Refining a minibinder against MraZ

We begin with a 68-residue minibinder that lays two helices across a largely helical surface of its target, the transcriptional regulator MraZ from Hyphomicrobiales. Every structure and outcome here is a model's prediction, not an experimental result.

Target sequence: MDRFVSCFTNRLDAKGRVSIPAPFRAVLARDGFDGLFAHPALEGEAVDCGGNALLREIDQLLARHAPYSEERDYLSTALFGASEILKVDAEGRVVLSETIKAIAHITQEVTFLGKGDRFQIWEPSRFQAHFEEAKARSRILRKQFGSQSTAPEGPPPRGARE

Starting binder: SLLSHEEKEAMLERLLRFFRRRMRAIREYAEKVKGDEEAQRKLRKAYAKYARAAEDLQAFLRRFRARQ

Predicted structure:
Amino acid sequence: MDRFVSCFTNRLDAKGRVSIPAPFRAVLARDGFDGLFAHPALEGEAVDCGGNALLREIDQLLARHAPYSEERDYLSTALFGASEILKVDAEGRVVLSETIKAIAHITQEVTFLGKGDRFQIWEPSRFQAHFEEAKARSRILRKQFGSQSTAPEGPPPRGARE
Amino acid sequence: SLLSHEEKEAMLERLLRFFRRRMRAIREYAEKVKGDEEAQRKLRKAYAKYARAAEDLQAFLRRFRARQ
Repeated sequence: MDRFVSCFTNRLDAKGRVSIPAPFRAVLARDGFDGLFAHPALEGEAVDCGGNALLREIDQLLARHAPYSEERDYLSTALFGASEILKVDAEGRVVLSETIKAIAHITQEVTFLGKGDRFQIWEPSRFQAHFEEAKARSRILRKQFGSQSTAPEGPPPRGARE
Repeated sequence: SLLSHEEKEAMLERLLRFFRRRMRAIREYAEKVKGDEEAQRKLRKAYAKYARAAEDLQAFLRRFRARQ
């Protein structure tokens, strides 16, 4: 199964490039999309990234709305009109645009979060805050329902540099 | 399947927040790169694009609510 899993953090180099983690590059290679499709996440201050699998996910989301409806048009604008296709160089690096860095608040490091058919990029401290909020919510749900298994304690470790 | 008027309204409100959130993020980041003229130019262009989208969507949302 070709899925983006796990979490990794890499640094921007002096030329503003960041390495895509090697496991994610392997998924992208099998996916076959030329480059990296990136759009601002609909929720949070992250950017969704991927290839053909992500594009199919977007198509499925849009298909829930009538063709040519105004609501579908605005959603399409957010997902395609605000998107970029980034070049992936021979060494598996991408240059993040000023707009992407602005949207995700990225200055020095990039956290790559696998989400199955896509991955997200985050500024690391914002990712940590997001993870802590999700963990707190999970704990509340377990309390409400009683006897569930343990949730992860503490922040996830930084992924291996690839 | 068909979305209700309320479901469509909620999605449009979410999209308006999406565009406005982008505008805020771009303004905040522009303060970090004040000395970079090319970055400032690109960020102003991106800001204007999201501002136009938000303005157009807000006007549409006003009409959409009135059609109930």

In the binder's first helix, Leu15, Phe18 and Phe19 cover a patch that includes target Leu42, Tyr74, Leu75 and Ala78, while Lys8 and Arg14 form salt bridges with target Glu71 and Glu43. The second helix runs from target Glu98 back to Tyr74 and Glu70. Each step mutates the best design so far, which we call the reference.

How does changing leucine 15 to alanine and aspartate 56 to leucine affect this binder?

Prediction: It probably underperforms the reference by a wide margin. Binder Leu15 rests against target Tyr74 and Leu75, whereas Asp56 only grazes that tyrosine. The mutant cannot be placed reliably. Lost hydrophobic bulk at position 15 is a plausible cause, though neither mutation is tested alone.

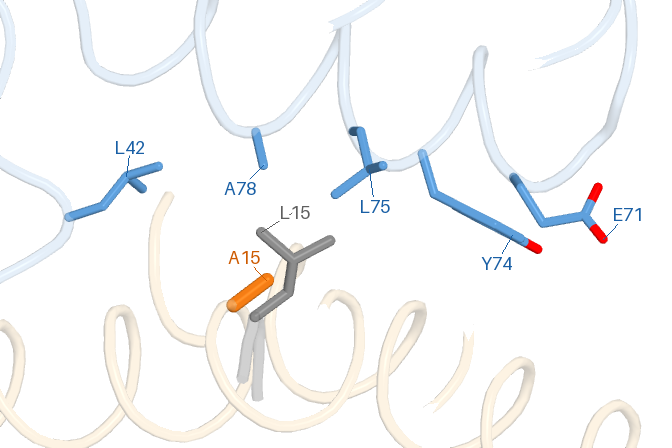
Leucine 15 to alanine near target Tyr74 and Leu75, with the old side chain gray, the new one orange and target residues blue. Dashes in these pictures mark polar contacts in a single prediction; only those that persist from model to model count as bonds in the text.

How would binding shift with tyrosine 29 to arginine and arginine 65 to glutamate?

Prediction: It would probably not shift. In the first helix, Arg29 keeps the tyrosine's contacts with target Lys101 and Ala102 and adds a salt bridge to Glu98, perhaps offset by repulsion from that lysine. Binder position 65 has no lasting contact either way.

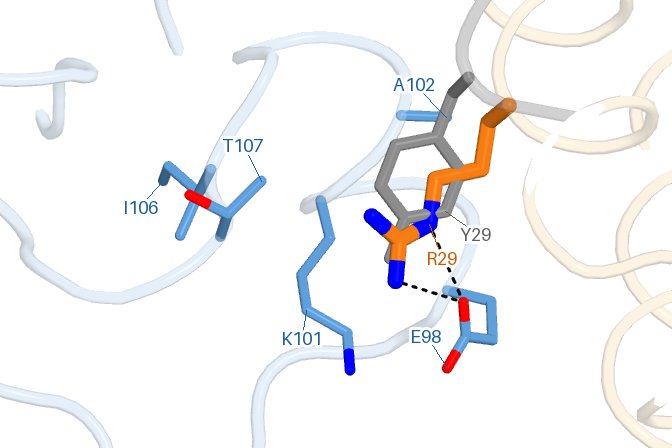
Tyrosine 29 to arginine beside target Glu98, Lys101 and Ala102.

In which direction does leucine 2 to tyrosine push binding?

Prediction: Nowhere; it stays about level. Leu2, in the binder's opening loop, has no steady partner, while tyrosine lies along target His65, Ala66 and Pro67. Added contact does not guarantee a gain.

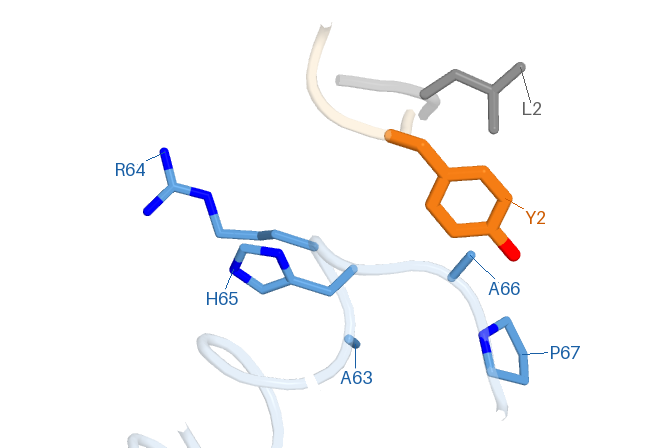
Leucine 2 to tyrosine beside target His65, Ala66 and Pro67.

Would dropping tyrosine 29 to phenylalanine from the panel mean missing a better binder?

Prediction: No, it is expected to bind about the same. Either ring sits against target Lys101 and Ala102, suggesting that the hydroxyl contributes little here.

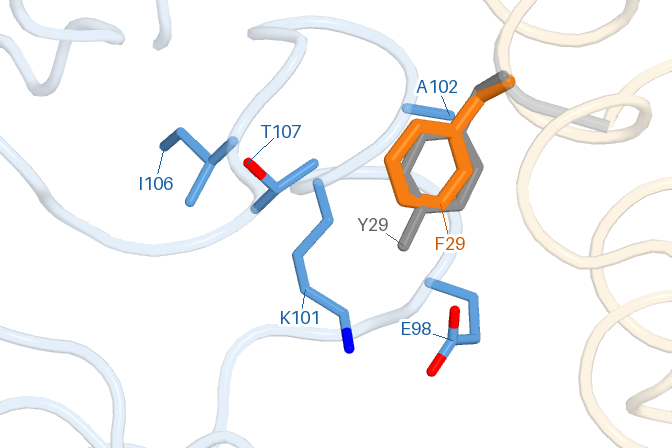
Tyrosine 29 to phenylalanine near target Lys101 and Ala102.

How does the binder with leucine 12 to asparagine compare with the reference?

Prediction: It probably underperforms. Leu12 in the first helix leans on target Glu71, which asparagine scarcely reaches. Binder Lys8 also loses its salt bridge to that glutamate, and Met11 its contact, so the leucine may hold this whole cluster in place.

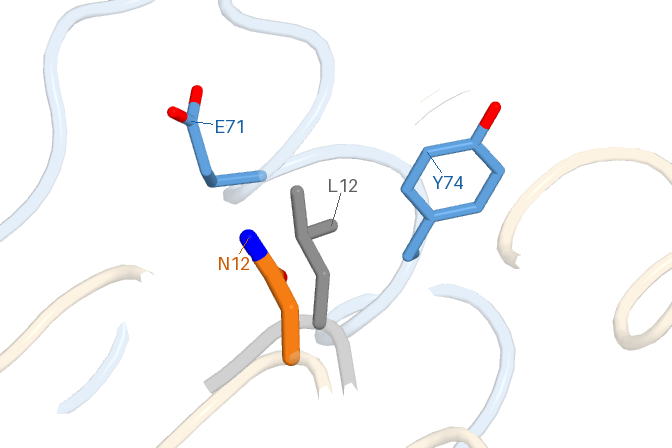
Leucine 12 to asparagine near target Glu71 and Tyr74.

What would happen to binding with glutamate 28 to aspartate and phenylalanine 60 to leucine?

Prediction: It would likely weaken. Binder position 28 loses a faint touch on target His105, while Leu60 in the second helix still meets target Glu70 and Tyr74. These contacts do not clearly explain the decline.

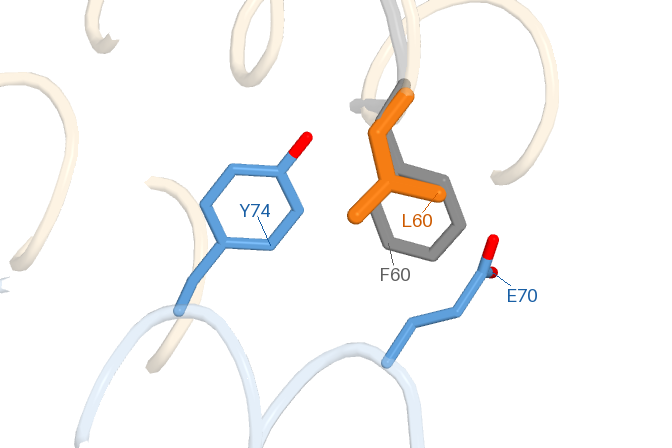
Phenylalanine 60 to leucine beside target Glu70 and Tyr74.

Which way do methionine 11 to leucine and leucine 57 to isoleucine push binding?

Prediction: Upward, and both mutations enter the reference. Binder position 11 still meets target Glu71, and position 57 still meets target Tyr74, which binder Leu12 now reaches too. The reshaped side chains may fit more snugly around that ring, but we cannot credit either alone.

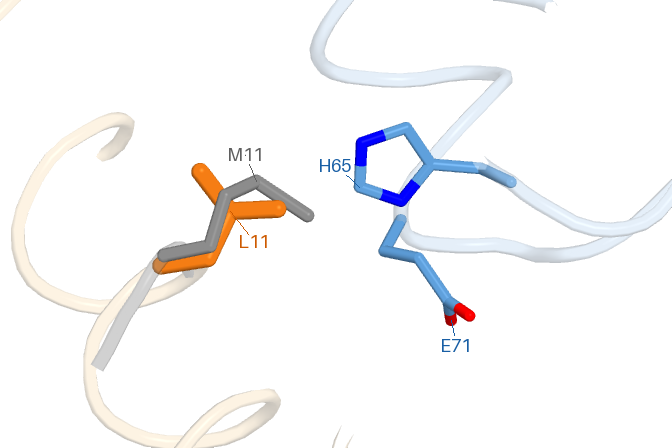
Methionine 11 to leucine near target His65 and Glu71.

If we passed over lysine 42 to glutamate, would we miss a better binder?

Prediction: Yes, modelled binding improves, and the mutation is carried forward. Lys42 in the second helix only brushes target Thr99. Glutamate settles against target Glu98 and hydrogen bonds to Thr99 and to the backbone of both residues. A carboxylate accepts hydrogen bonds that lysine cannot, which apparently outweighs the like charge of nearby target Glu84.

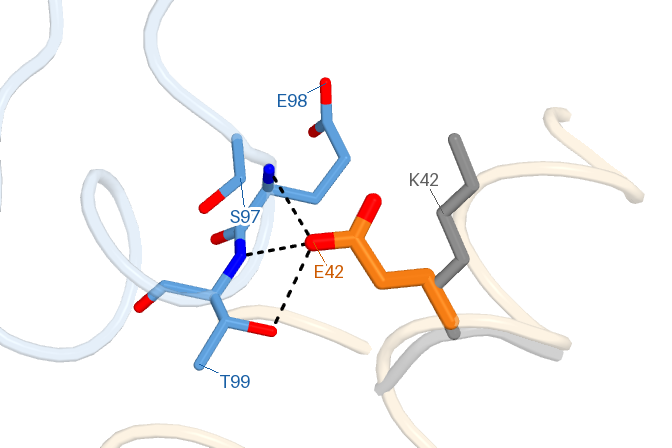
Lysine 42 to glutamate beside target Ser97, Glu98 and Thr99.

How does the binder fare with leucine 11 to tyrosine and phenylalanine 19 to methionine?

Prediction: It probably falls far short of the reference. Binder position 11 trades target Glu71 for His65 and Leu75, and position 19 keeps target Ala78 but loses Thr77. A new salt bridge from binder Arg63 to target Glu70 does not compensate. Crowding by the tyrosine, loss of the phenylalanine ring, or both could be responsible.

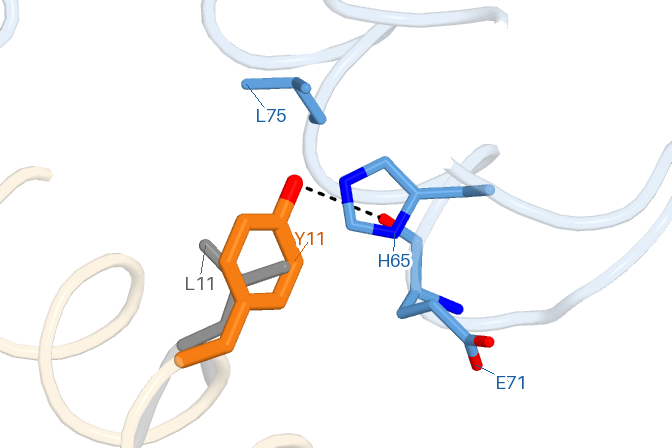
Leucine 11 to tyrosine among target His65, Glu71 and Leu75.

How would binding respond to arginine 22 to valine and phenylalanine 60 to leucine?

Prediction: It would probably hold steady. Binder Val22 still touches target Ile103 but gives up hydrogen bonds to the backbone of Ala41 and Gly44. Binder Arg21 now bonds to that same loop, which may make up the loss. Leu60 in the binder keeps target Glu70 and loses Tyr74.

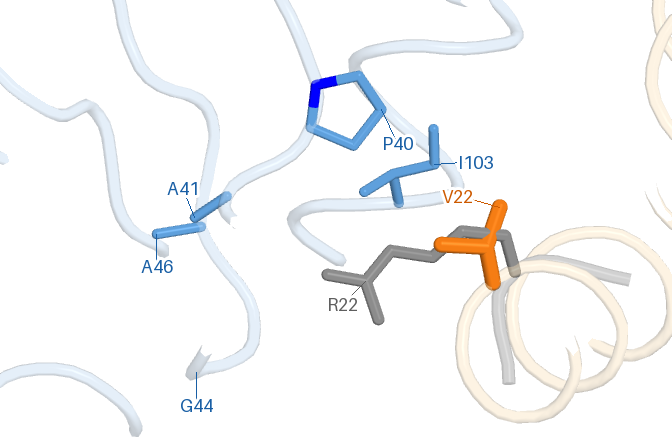
Arginine 22 to valine near target Ala41, Gly44 and Ile103.

In which direction does tyrosine 29 to arginine, on its own, move binding?

Prediction: It stays put. The tyrosine's hydrogen bond to target Glu98 becomes a salt bridge, but its packing against target Lys101 gives way to a meeting of like charges. Gain and cost again seem to cancel.

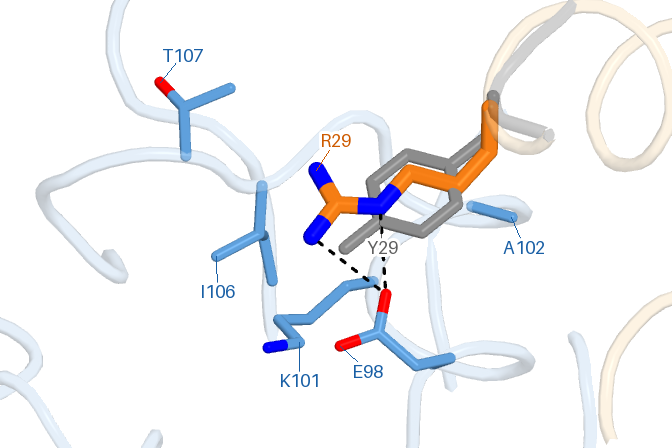
Tyrosine 29 to arginine near target Glu98 and Lys101.

Would leaving out aspartate 56 to phenylalanine cost us a better binder?

Prediction: No, computed binding declines. Binder Asp56 makes a backbone hydrogen bond to target Tyr74, whereas phenylalanine spreads over target Asp73, Tyr74 and Thr77. Contacts along the first helix rearrange, with binder Leu15 losing target Leu75 and binder Phe18 losing target Ala78. The bulky ring may disturb how the helices sit.

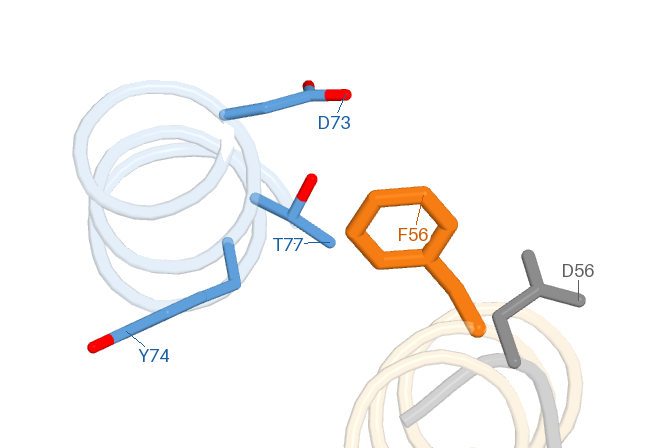
Aspartate 56 to phenylalanine beside target Asp73, Tyr74 and Thr77.

How do lysine 8 to histidine and alanine 25 to isoleucine affect the binder?

Prediction: It probably matches the reference. Binder His8 keeps contact with target Glu71 and adds a hydrogen bond to Tyr74, while binder Ile25 rests on target His105, which alanine only skims. Losses elsewhere, including binder Leu3 against target His65, may balance these gains.

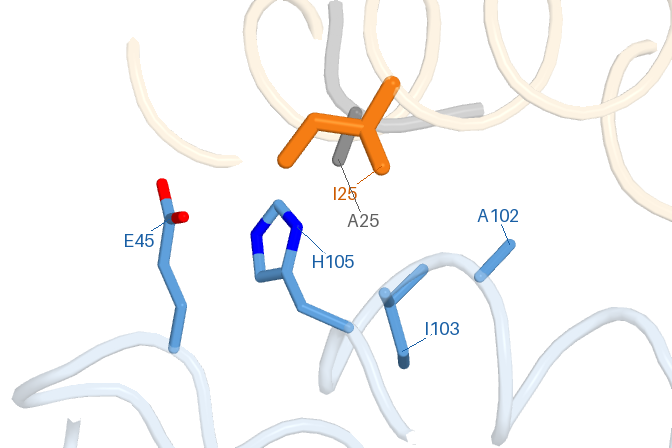
Alanine 25 to isoleucine near target Ala102, Ile103 and His105.

How would binding shift if the binder took on serine 1 to glutamine and leucine 2 to valine?

Prediction: It would probably not move. Binder position 1 turns a light touch on target Arg64 into fuller contact, while position 2 lets go of target Ala66, seemingly an even trade.

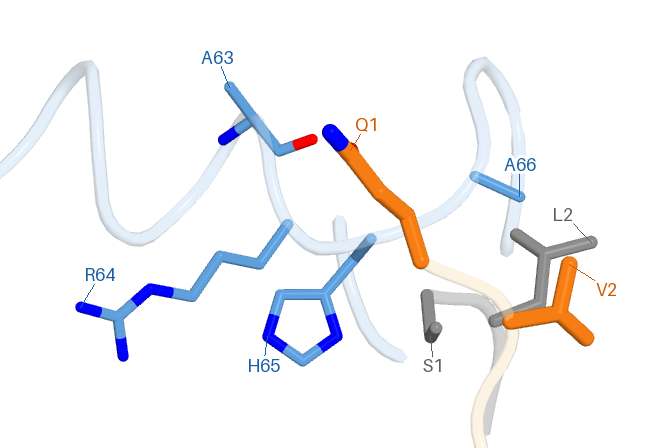
Serine 1 to glutamine and leucine 2 to valine beside target Arg64 and Ala66.

Which way do leucine 43 to arginine and alanine 53 to glutamate push binding?

Prediction: Steeply downward. In the binder's second helix, position 43 swaps packing against target Glu98 for a salt bridge, and Glu53 presses on target Thr77, which alanine hardly reaches. Meanwhile, binder Tyr29 leaves target Glu98 for His105 and Ile106, and binder Glu42 loses its hydrogen bond to the backbone of target Thr99. The arginine may upset this polar network, or the glutamate may fit poorly where a small side chain sat, but we cannot separate the two.

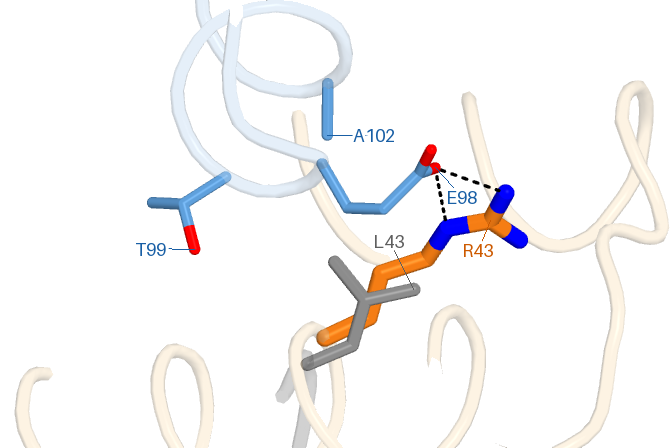
Leucine 43 to arginine near target Glu98, Thr99 and Ala102.

Would setting aside leucine 2 to tyrosine with phenylalanine 18 to alanine mean missing a better binder?

Prediction: Yes, it is expected to bind better, and both mutations are kept. Binder position 2 extends its reach from target Ala66 to Arg64 and His65, and the backbones of binder Ser1 and Leu3 hydrogen bond to that arginine. Binder Ala18 retains target Leu42 but gives up Pro40, Ala41 and Ala78. Since the tyrosine alone makes no difference in an earlier reference, removing the ring at 18 may let the opening loop settle, though the alanine is never tested alone.

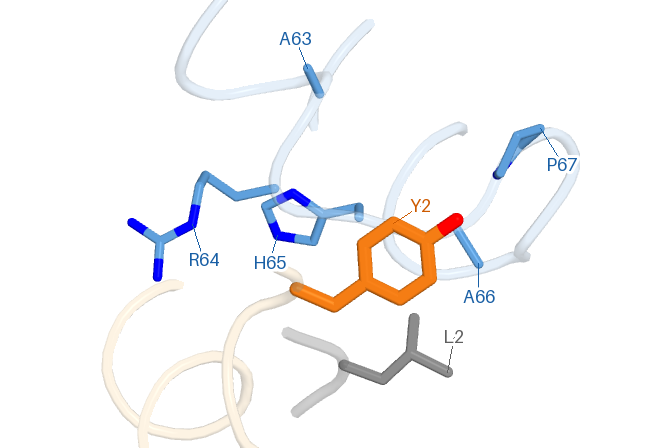
Leucine 2 to tyrosine beside target Arg64, His65 and Ala66.

This step gives the best design overall, predicted to be far better than the start. It carries Tyr2, Leu11, Ala18, Glu42 and Ile57.

Final binder: SYLSHEEKEALLERLLRAFRRRMRAIREYAEKVKGDEEAQRELRKAYAKYARAAEDIQAFLRRFRARQ

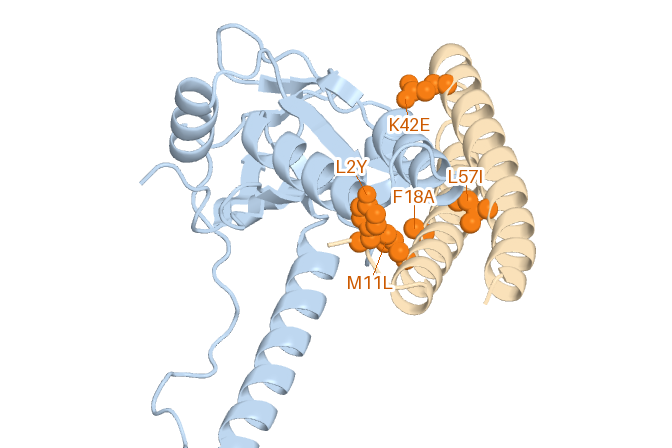
The final complex, with the target pale blue, the binder pale orange and side chains that differ from the start as orange spheres.

So what does MraZ want from a binder? The predictions favor a fitted hydrophobic face over target Leu42, Tyr74, Leu75 and Ala78, supplied by binder Leu11, Leu15, Phe19 and Phe60, with leucine retained at 12 and isoleucine at 57. They also favor a small residue at 18 paired with tyrosine at 2, against the target's Arg64 to Ala66 stretch.

Around that face, they favor polar anchors. Binder Glu42 offers hydrogen bond acceptors to target Glu98 and Thr99, and binder Arg21 and Arg22 engage the target backbone between Pro40 and Gly44. Positive side chains at binder positions 8, 14, 63 and 67 pair with target Glu43, Glu70 and Glu71. Binder position 29 is tolerant, accepting tyrosine, phenylalanine or arginine.

The predictions disfavor asparagine at binder position 12, phenylalanine at 56, and Asp28 together with Leu60. The steepest declines come with paired binder mutations whose effects remain unseparated: Ala15 with Leu56, Tyr11 with Met19, and Arg43 with Glu53.